Target, ribonuclease Z from Bacteria: MQVHFIGSGDAFGSGGRFNTCFHLSGREANFLIDCGASSLIALRQQQIDLNAIQSILVTHFHADHFGGLPFFMLDAQFHSRRTAPLTVAGPAGIEDRYRQLTELMFPGSSATTPRFPLHFIELVAGAGQQVGALEVDAFEVNHGNAGGPFHGYRVTVEGRTIAYTGDTEWTDSLVDLARDTDLFIAEAYFHEKRVKLHLDHASLTANLGRLEARRIVLTHMSPDMIGRPLAPPFEAARDGLRIAL
Binder, the starting nanobody: QVQLVESGGGSVQAGGSLRLSCAASGRTFSDYIYAWFRQAPGKERENVAVISAEGDETYYAESVKGRFTISRDNAKNTVYLQMNSLKPEDTAVYYCAALELSRDGDQYYIIRFYWGQGTQVTVSS

Structure prediction before any mutation:
Amino acid sequence: MQVHFIGSGDAFGSGGRFNTCFHLSGREANFLIDCGASSLIALRQQQIDLNAIQSILVTHFHADHFGGLPFFMLDAQFHSRRTAPLTVAGPAGIEDRYRQLTELMFPGSSATTPRFPLHFIELVAGAGQQVGALEVDAFEVNHGNAGGPFHGYRVTVEGRTIAYTGDTEWTDSLVDLARDTDLFIAEAYFHEKRVKLHLDHASLTANLGRLEARRIVLTHMSPDMIGRPLAPPFEAARDGLRIAL
Amino acid sequence: QVQLVESGGGSVQAGGSLRLSCAASGRTFSDYIYAWFRQAPGKERENVAVISAEGDETYYAESVKGRFTISRDNAKNTVYLQMNSLKPEDTAVYYCAALELSRDGDQYYIIRFYWGQGTQVTVSS
């Protein structure tokens, strides 16, 4: 399994980084976790074969996490001319939120007959949900009231387990999310400053003894966080980072 | 397996100093990351300081920056926490922890934590 950080940035382009998008690929599996507003550009820059992506997991309905879906689908329809099925999985309302977004961004898009099968799966908090070859455990996380439900994901595929917090302040469900993972990807928005609804490096470090993951990579960084020293054993994400599992 | 034994705890007046020691024993085939944690009554255990396996990188919680120093002596297999300018808020049980790392080619990953039994630090005003 490879985890490729296509975009490791926040909603504001901090550090010139692209919005959240993780590309995960193995022998058979090929999927994204999140697809933010700038993610299609980043995917092109990394020369990702977009038609080979089987599924996209969406953590929540903020533009820096799902706002790239209209661009991804427009490319699939008219430029890359996709024929392979695509599954989009996310919180309750994922299909309706996508359709509203696409029609707003590309008026008339709902009248286009798709050239490929497009499927939607609603994920609910709970274990053992299937998305193709993926086993997805969805965790409710704490990111407020607008643009939810808000998920962290634990994905088991090809004998590896990868977890991503999504956007959240510290919540004890993150201990179970991280447990026995090969890779735990966590938001660390500020280095020491606590802001409602976001994780910070200090909160993660304070709870380090409870995060039972083989590797911990921090992402979604503000300008305050980018380039700051990390507590061992944390690793910093960057656009283009590749992790072999 | 690593066994960790803390020492150097005790009672001190505010503004005073203490030096905690953590002696590591057992078979160790790779360098470990070491950390100090503390737990005040009624609170969760929290990280205080971390030192890398090579000793060249350190991290401190904001509440202790500039007052506490973590260090290691590889010849003695001992980790230290020098605590200066102590405050009543520093009163806690202090735990040494070791993070076992594994190497597979050029990759590192965390295997497990080992914990000491803890040493009491009490700072009176």

Ribonuclease Z is an enzyme that trims the 3′ ends of precursor transfer RNAs. The binder is a single-domain antibody of 125 residues. Numbering runs straight along each chain, so it does not follow antibody schemes. Every binder residue discussed has a number of 125 or below, and every target residue 180 or above.

No experiment was run here: structures and binding outcomes alike are computational predictions.

The site combines a target helix (His201 to Arg210), a strand with Arg215 and Ile216, and loops holding Glu192, Ala213, Arg214, Glu235 and the run Ala231, Pro232, Pro233. In the starting model, binder Ile33 (CDR1) and Val50 (CDR2) cover the prolines. Tyr59, at the end of CDR2, lies against His201, Thr205 and Ala231. In CDR3, Ile110 meets Arg214 and Pro233, while Phe113 rests on Leu208 and Gly209. Framework residues Phe37, Asn47 and Trp115 line the helix.

Each round tests substitutions on the baseline, the best design so far. If a round does better, all its substitutions carry forward; otherwise the baseline stands.

## Round 1: positions 104, 106 and 107

Could you say whether glutamate in place of Asp104, asparagine in place of Asp106 and glycine in place of Gln107 is a favourable change for binding the target? No, it is predicted to be unfavourable. All three sit in CDR3. In the baseline only Gln107 reaches the target, with a light touch on Arg215. The variant cannot be placed with confidence, so its contacts do not explain the loss or separate the three.

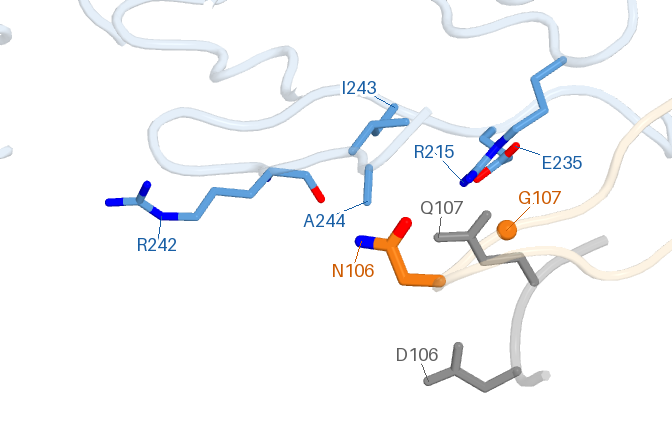
Glycine in place of Gln107 and asparagine in place of Asp106, near target residues Arg215 and Glu235, with old side chains gray, new ones orange and the target blue. Each close-up shows one of several predicted models, with close polar atoms joined by dashes; the text follows the consensus of the predictions, so the two can differ.

## Round 2: positions 59, 109 and 111

Would glutamine in place of Tyr59, phenylalanine in place of Tyr109 and valine in place of Ile111 be a step backward? Yes, binding is predicted to worsen by a large margin. Tyr59 lies against the target's His201, Thr205 and Ala231; Tyr109 covers Arg214 and Arg215; Ile111 only grazes Arg214. No reliable new pose exists, but losing the aromatic ring at 59 may contribute.

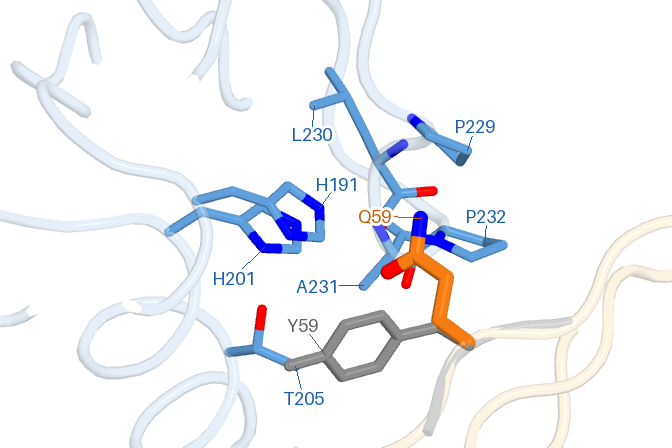
Glutamine in place of Tyr59, near target residues His201, Thr205 and Ala231.

## Round 3: positions 57, 103 and 107

What's the likely effect of aspartate in place of Glu57, lysine in place of Arg103 and histidine in place of Gln107? Likely a large loss in binding. Yet the old contacts are slim: Glu57 (CDR2) brushes the target's Pro232, Gln107 brushes Arg215, and Arg103 has no lasting partner. With the variant's pose uncertain, the size of this drop stays unexplained.

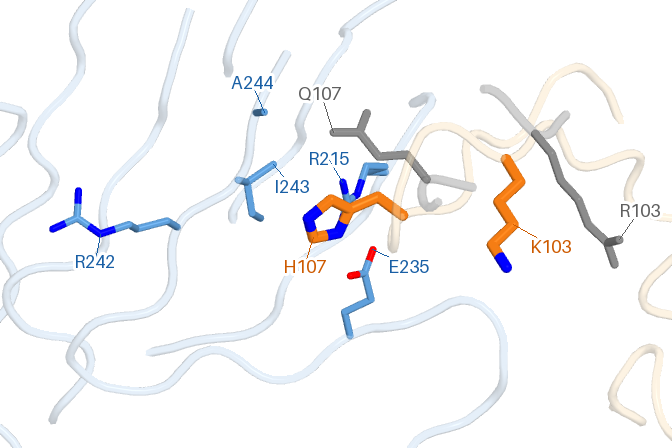
Histidine in place of Gln107 and lysine in place of Arg103, near target residues Arg215 and Glu235.

## Round 4: positions 53 and 107

Is leucine in place of Ala53, together with glycine in place of Gln107, a favourable change? No, the prediction is unfavourable. Ala53, in CDR2, has no lasting target contact, and Gln107 offers only its light touch on Arg215. The model does not settle on a pose for the pair, so neither substitution can be singled out.

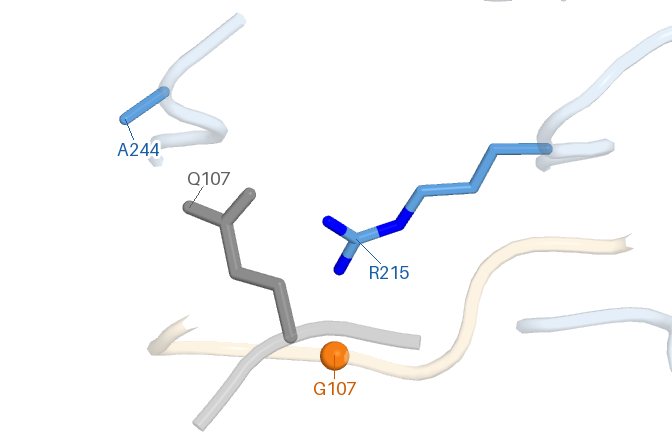
Glycine in place of Gln107, near target residues Arg215 and Ala244.

## Round 5: positions 59 and 108

Would arginine in place of Tyr59 and lysine in place of Tyr108 set this binder back? Yes, far back, according to the prediction. Tyr59 loses its ring again, this time to a charged chain, and Tyr108 gives up a slight contact with the target's Arg215. The new pose is unreliable. One plausible reason is that a flexible charged chain replaces an aromatic surface at 59.

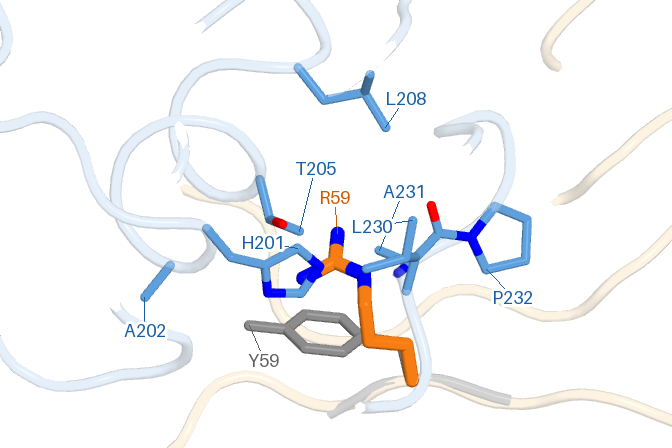
Arginine in place of Tyr59, near target residues His201, Thr205 and Ala231.

## Round 6: positions 104 and 107

What's the likely effect of glutamate in place of Asp104 and glycine in place of Gln107, without any change at 106? Likely a loss in binding. This time the pose is readable, and little moves: Glu104 finds no lasting partner, just like Asp104, and Gly107 still grazes the target's Arg215. The contacts do not account for the loss.

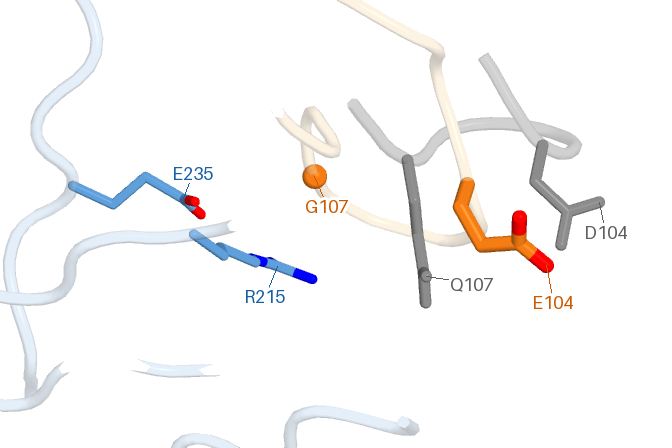
Glycine in place of Gln107 and glutamate in place of Asp104, near target residues Arg215 and Glu235.

## Round 7: positions 104, 107 and 113

Now keep that pair, glutamate in place of Asp104 and glycine in place of Gln107, and add tryptophan in place of Phe113. Is the trio favourable? Yes, it is predicted to be favourable, and all three join the baseline. Trp113 rests on the same target residues as Phe113 did, Leu208 and Gly209. Since the pair alone lost, the gain can be traced to Trp113 in this setting, perhaps because its larger aromatic surface covers more of the helix.

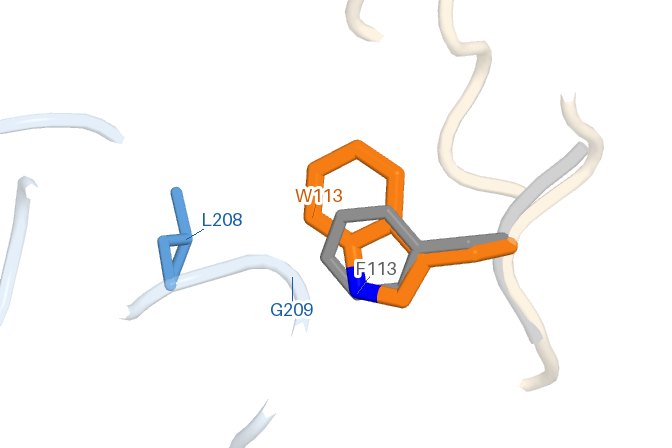
Tryptophan in place of Phe113, against target residues Leu208 and Gly209.

## Round 8: positions 106, 107 and 110

Would alanine in place of Asp106, leucine in place of Gly107 and asparagine in place of Ile110 be a step backward? Yes, a large one by prediction. Ala106 loses a salt bridge with the target's Arg215. Leu107 gains a backbone hydrogen bond to Arg215, and neighbours Tyr109 and Ile111 pick up contacts with Pro233, Ile111 also with Ile216. But Asn110 drops Ile110's backbone bond to Arg214 and its hold on Ile216 and Pro233. A polar side chain probably suits that greasy spot poorly.

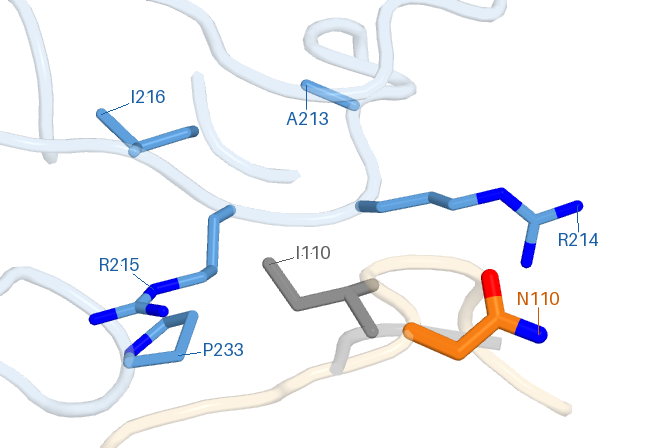
Asparagine in place of Ile110, near target residues Arg214, Ile216 and Pro233.

## Round 9: positions 59 and 107

What's the likely effect of tryptophan in place of Tyr59 and serine in place of Gly107? Likely a loss in binding. Trp59 keeps the target's Thr205 and Ala231 but leaves His201, and binder Asn47 loses its contact with Thr205. Ser107 gains a hydrogen bond to Arg215, which does not make up the difference. Trp59 is aromatic too, so its greater bulk may be the problem.

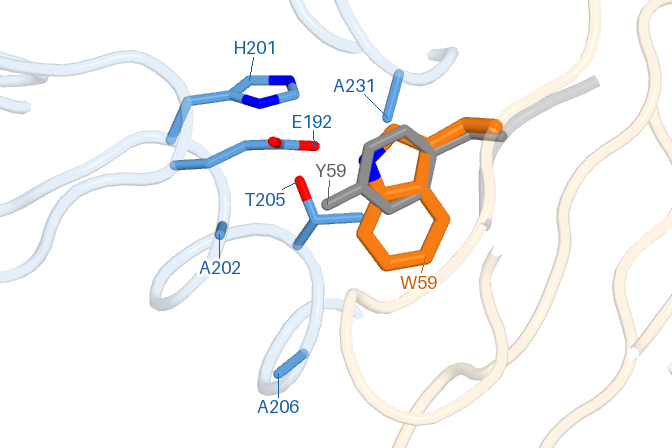
Tryptophan in place of Tyr59, near target residues His201, Thr205 and Ala231.

## Round 10: positions 59 and 110

Could valine in place of Tyr59 and phenylalanine in place of Ile110 be favourable? No, the prediction is strongly unfavourable. Tyr59 holds the target's His201, Thr205 and Ala231; Ile110 holds Arg214, Ile216 and Pro233. No trustworthy pose shows what replaces those contacts. Size may matter at both places: Val59 is much smaller than tyrosine, and Phe110 bulkier than isoleucine.

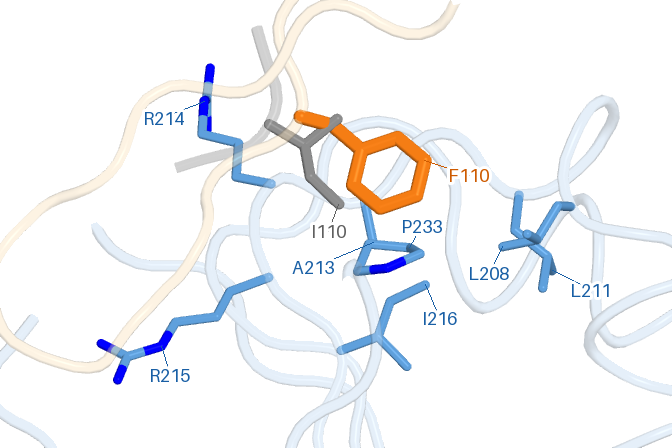
Phenylalanine in place of Ile110, near target residues Arg214, Ile216 and Pro233.

## Round 11: positions 108, 109 and 110

Would glutamate in place of Tyr108, glutamine in place of Tyr109 and tryptophan in place of Ile110 be a step backward? Yes, binding is predicted to worsen greatly. The two tyrosines make only light contacts, both touching the target's Arg214, whereas Ile110 is well seated. The variant's pose is unclear, but tryptophan may be too large for isoleucine's place.

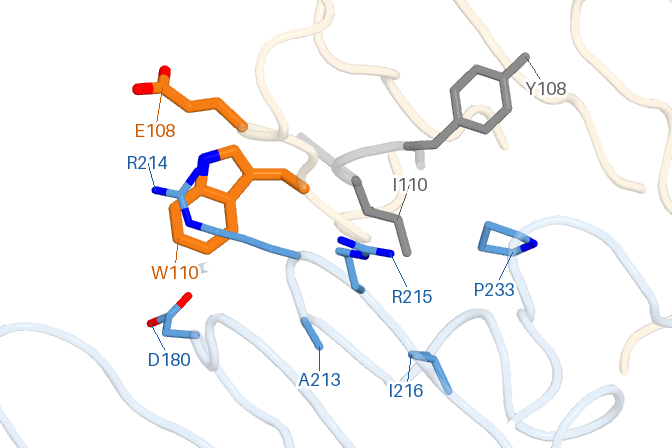
Tryptophan in place of Ile110 and glutamate in place of Tyr108, near target residues Arg214, Arg215, Ile216 and Pro233.

## Round 12: positions 101 and 109

What's the likely effect of valine in place of Leu101 and isoleucine in place of Tyr109? Likely a large gain in binding, and both enter the baseline. The contacts hardly advertise it. Val101 gives up a faint touch on the target's Pro233, while Ile109 brushes Arg214 and Arg215 where Tyr109 brushed Arg214 and Ala244. They do not explain so large a gain, nor which substitution earns it.

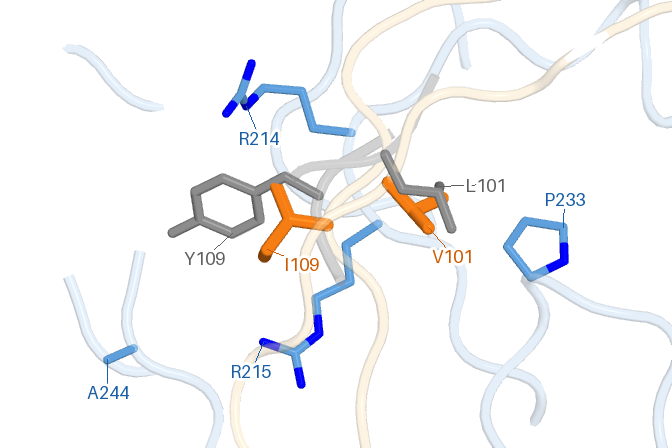
Isoleucine in place of Tyr109 and valine in place of Leu101, near target residues Arg214, Arg215 and Pro233.

## Round 13: positions 53, 99 and 106

Is the trio of leucine in place of Ala53, isoleucine in place of Leu99 and asparagine in place of Asp106 favourable? Yes, predicted favourable, and all three are carried forward. Leu53 still has no lasting partner. Ile99 lightly touches the target's Leu208 and Pro233, where Leu99 sat firmly on Pro233 alone. Residue 106 grazes Glu235 before and after; removing its negative charge there may ease repulsion, though the round cannot isolate that effect.

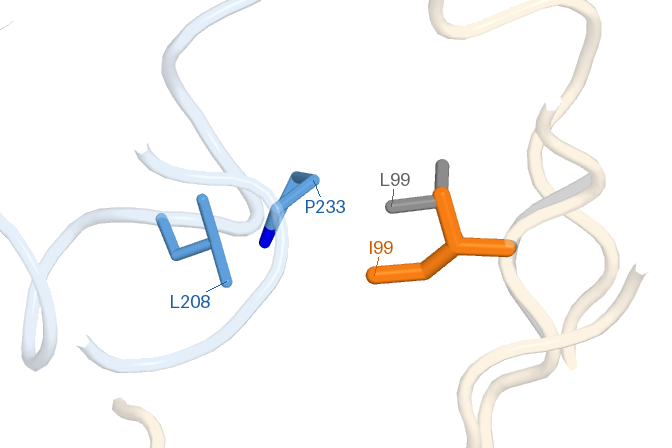
Isoleucine in place of Leu99, near target residues Leu208 and Pro233.

## Round 14: positions 33, 109 and 110

Would tyrosine in place of Ile33, tryptophan in place of Ile109 and tyrosine in place of Ile110 be a step backward? Yes, a large one by prediction. Ile33 covers the target's Pro232 and Pro233, Ile109 skims Arg214, and Ile110 reaches Arg214, Ile216 and Pro233. The new arrangement is not reliably modelled. Three bulky aromatics replacing compact isoleucines may simply crowd the site.

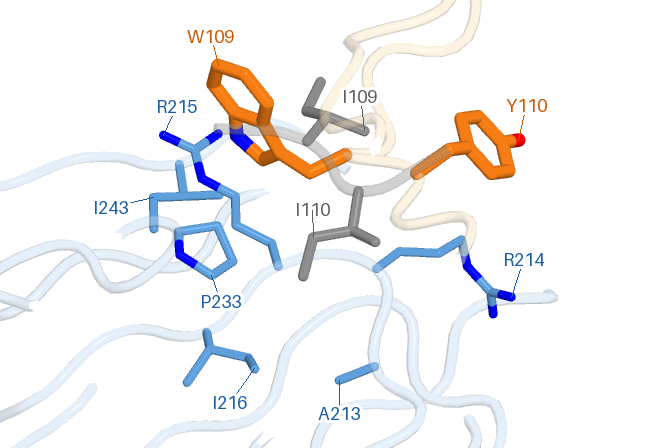
Tyrosine in place of Ile110 and tryptophan in place of Ile109, near target residues Arg214, Ile216 and Pro233.

## Round 15: positions 28, 56 and 57

What's the likely effect of serine in place of Thr28, serine in place of Asp56 and aspartate in place of Glu57? Likely no real change, so the baseline stays. None of these CDR1 and CDR2 residues has a lasting target contact, before or after, which fits the flat result. Asp57 also appeared in round 3's large loss; here it looks harmless, although the baseline has changed since.

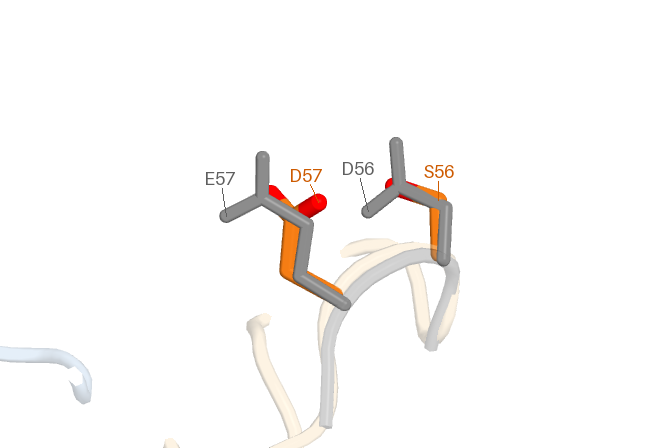
Aspartate in place of Glu57 and serine in place of Asp56, with no target residue close enough to be drawn.

## Round 16: positions 59, 104 and 107

Could arginine in place of Tyr59, aspartate in place of Glu104 and serine in place of Gly107 be favourable? No, strongly unfavourable by prediction. Arg59 keeps only the target's Ala231, losing His201 and Thr205. Asp104 loses Glu104's contact with Arg215, and Ile110 loses Ile216. Ser107 gains a hydrogen bond to Glu235, but that does not rescue the design. The lost aromatic surface at 59 is a likely contributor.

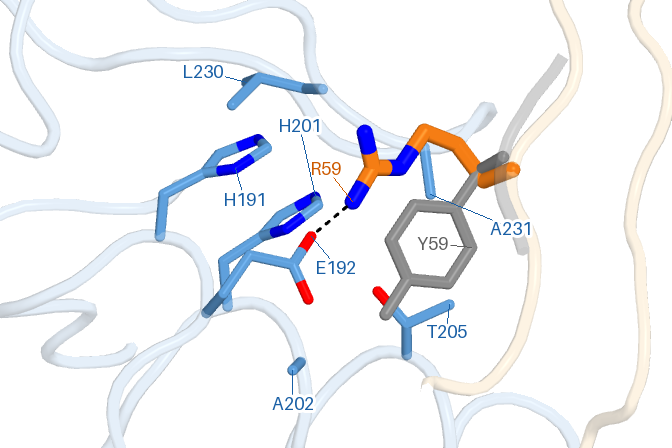
Arginine in place of Tyr59, near target residues His201, Thr205 and Ala231.

## Round 17: positions 52, 99 and 109

Would glycine in place of Ser52, tryptophan in place of Ile99 and leucine in place of Ile109 be a step backward? Yes, binding is predicted to worsen. Gly52 still grazes the target's Pro232. Trp99 presses on Leu208 but leaves Pro233, and Leu109 firms up its contact with Arg214. Meanwhile Trp113 shifts from Leu208 to Glu212, and Ile110 loses Ile216. Trp99's bulk may disturb its neighbours, though the three changes cannot be separated.

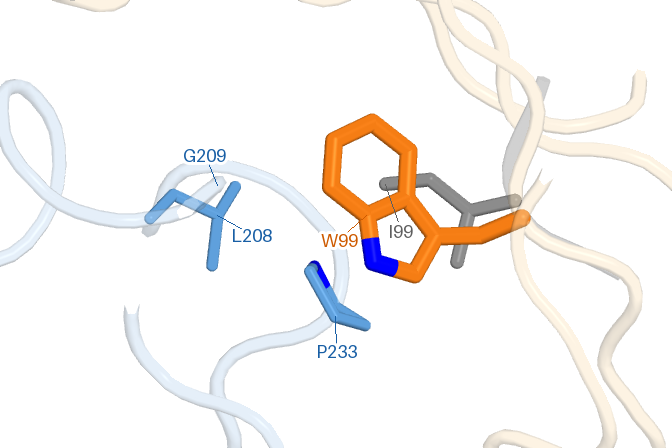
Tryptophan in place of Ile99, near target residues Leu208, Gly209 and Pro233.

## What this target wants from a binder

The best design is the baseline set in round 13, predicted to bind far better than the start: QVQLVESGGGSVQAGGSLRLSCAASGRTFSDYIYAWFRQAPGKERENVAVISLEGDETYYAESVKGRFTISRDNAKNTVYLQMNSLKPEDTAVYYCAAIEVSREGNGYIIIRWYWGQGTQVTVSS

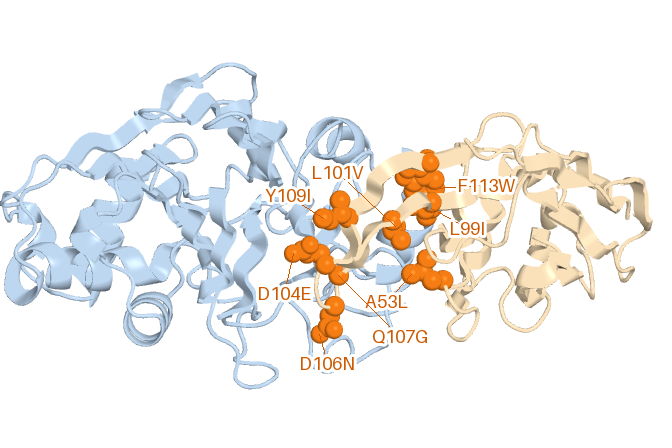
The whole final complex, target pale blue and binder pale orange, with the side chains that differ from the start as orange spheres.

The predictions favor tyrosine at 59, against His201, Thr205 and Ala231. Glutamine, arginine, valine and tryptophan all appear in losing rounds, though always with companions. They also favor isoleucine at 110, beside Arg214, Ile216 and Pro233: asparagine, phenylalanine, tryptophan and tyrosine all accompany large losses.

Over Leu208 and Gly209, a broad aromatic at 113 is favored, and tryptophan's advantage over phenylalanine is the best isolated result here. Compact greasy residues suit the proline patch: Ile33 and Val50 cover it, and Ile99 touches its edge. Ile109 belongs to a strongly improved pair, but its own share is unknown.

Charge offers further footholds. In the final model Glu104 lies against Arg215, Glu44 pairs with Arg210, and Lys65 pairs with Glu192. Glu62 sits near Glu192 with the same charge, an untested weak point.

What the predictions advise against is bulk or polarity at 110, loss of the tyrosine at 59, and trusting a new hydrogen bond at 107 to repay contacts lost elsewhere. Glycine at 107 is acceptable alongside Trp113, but not shown to help by itself.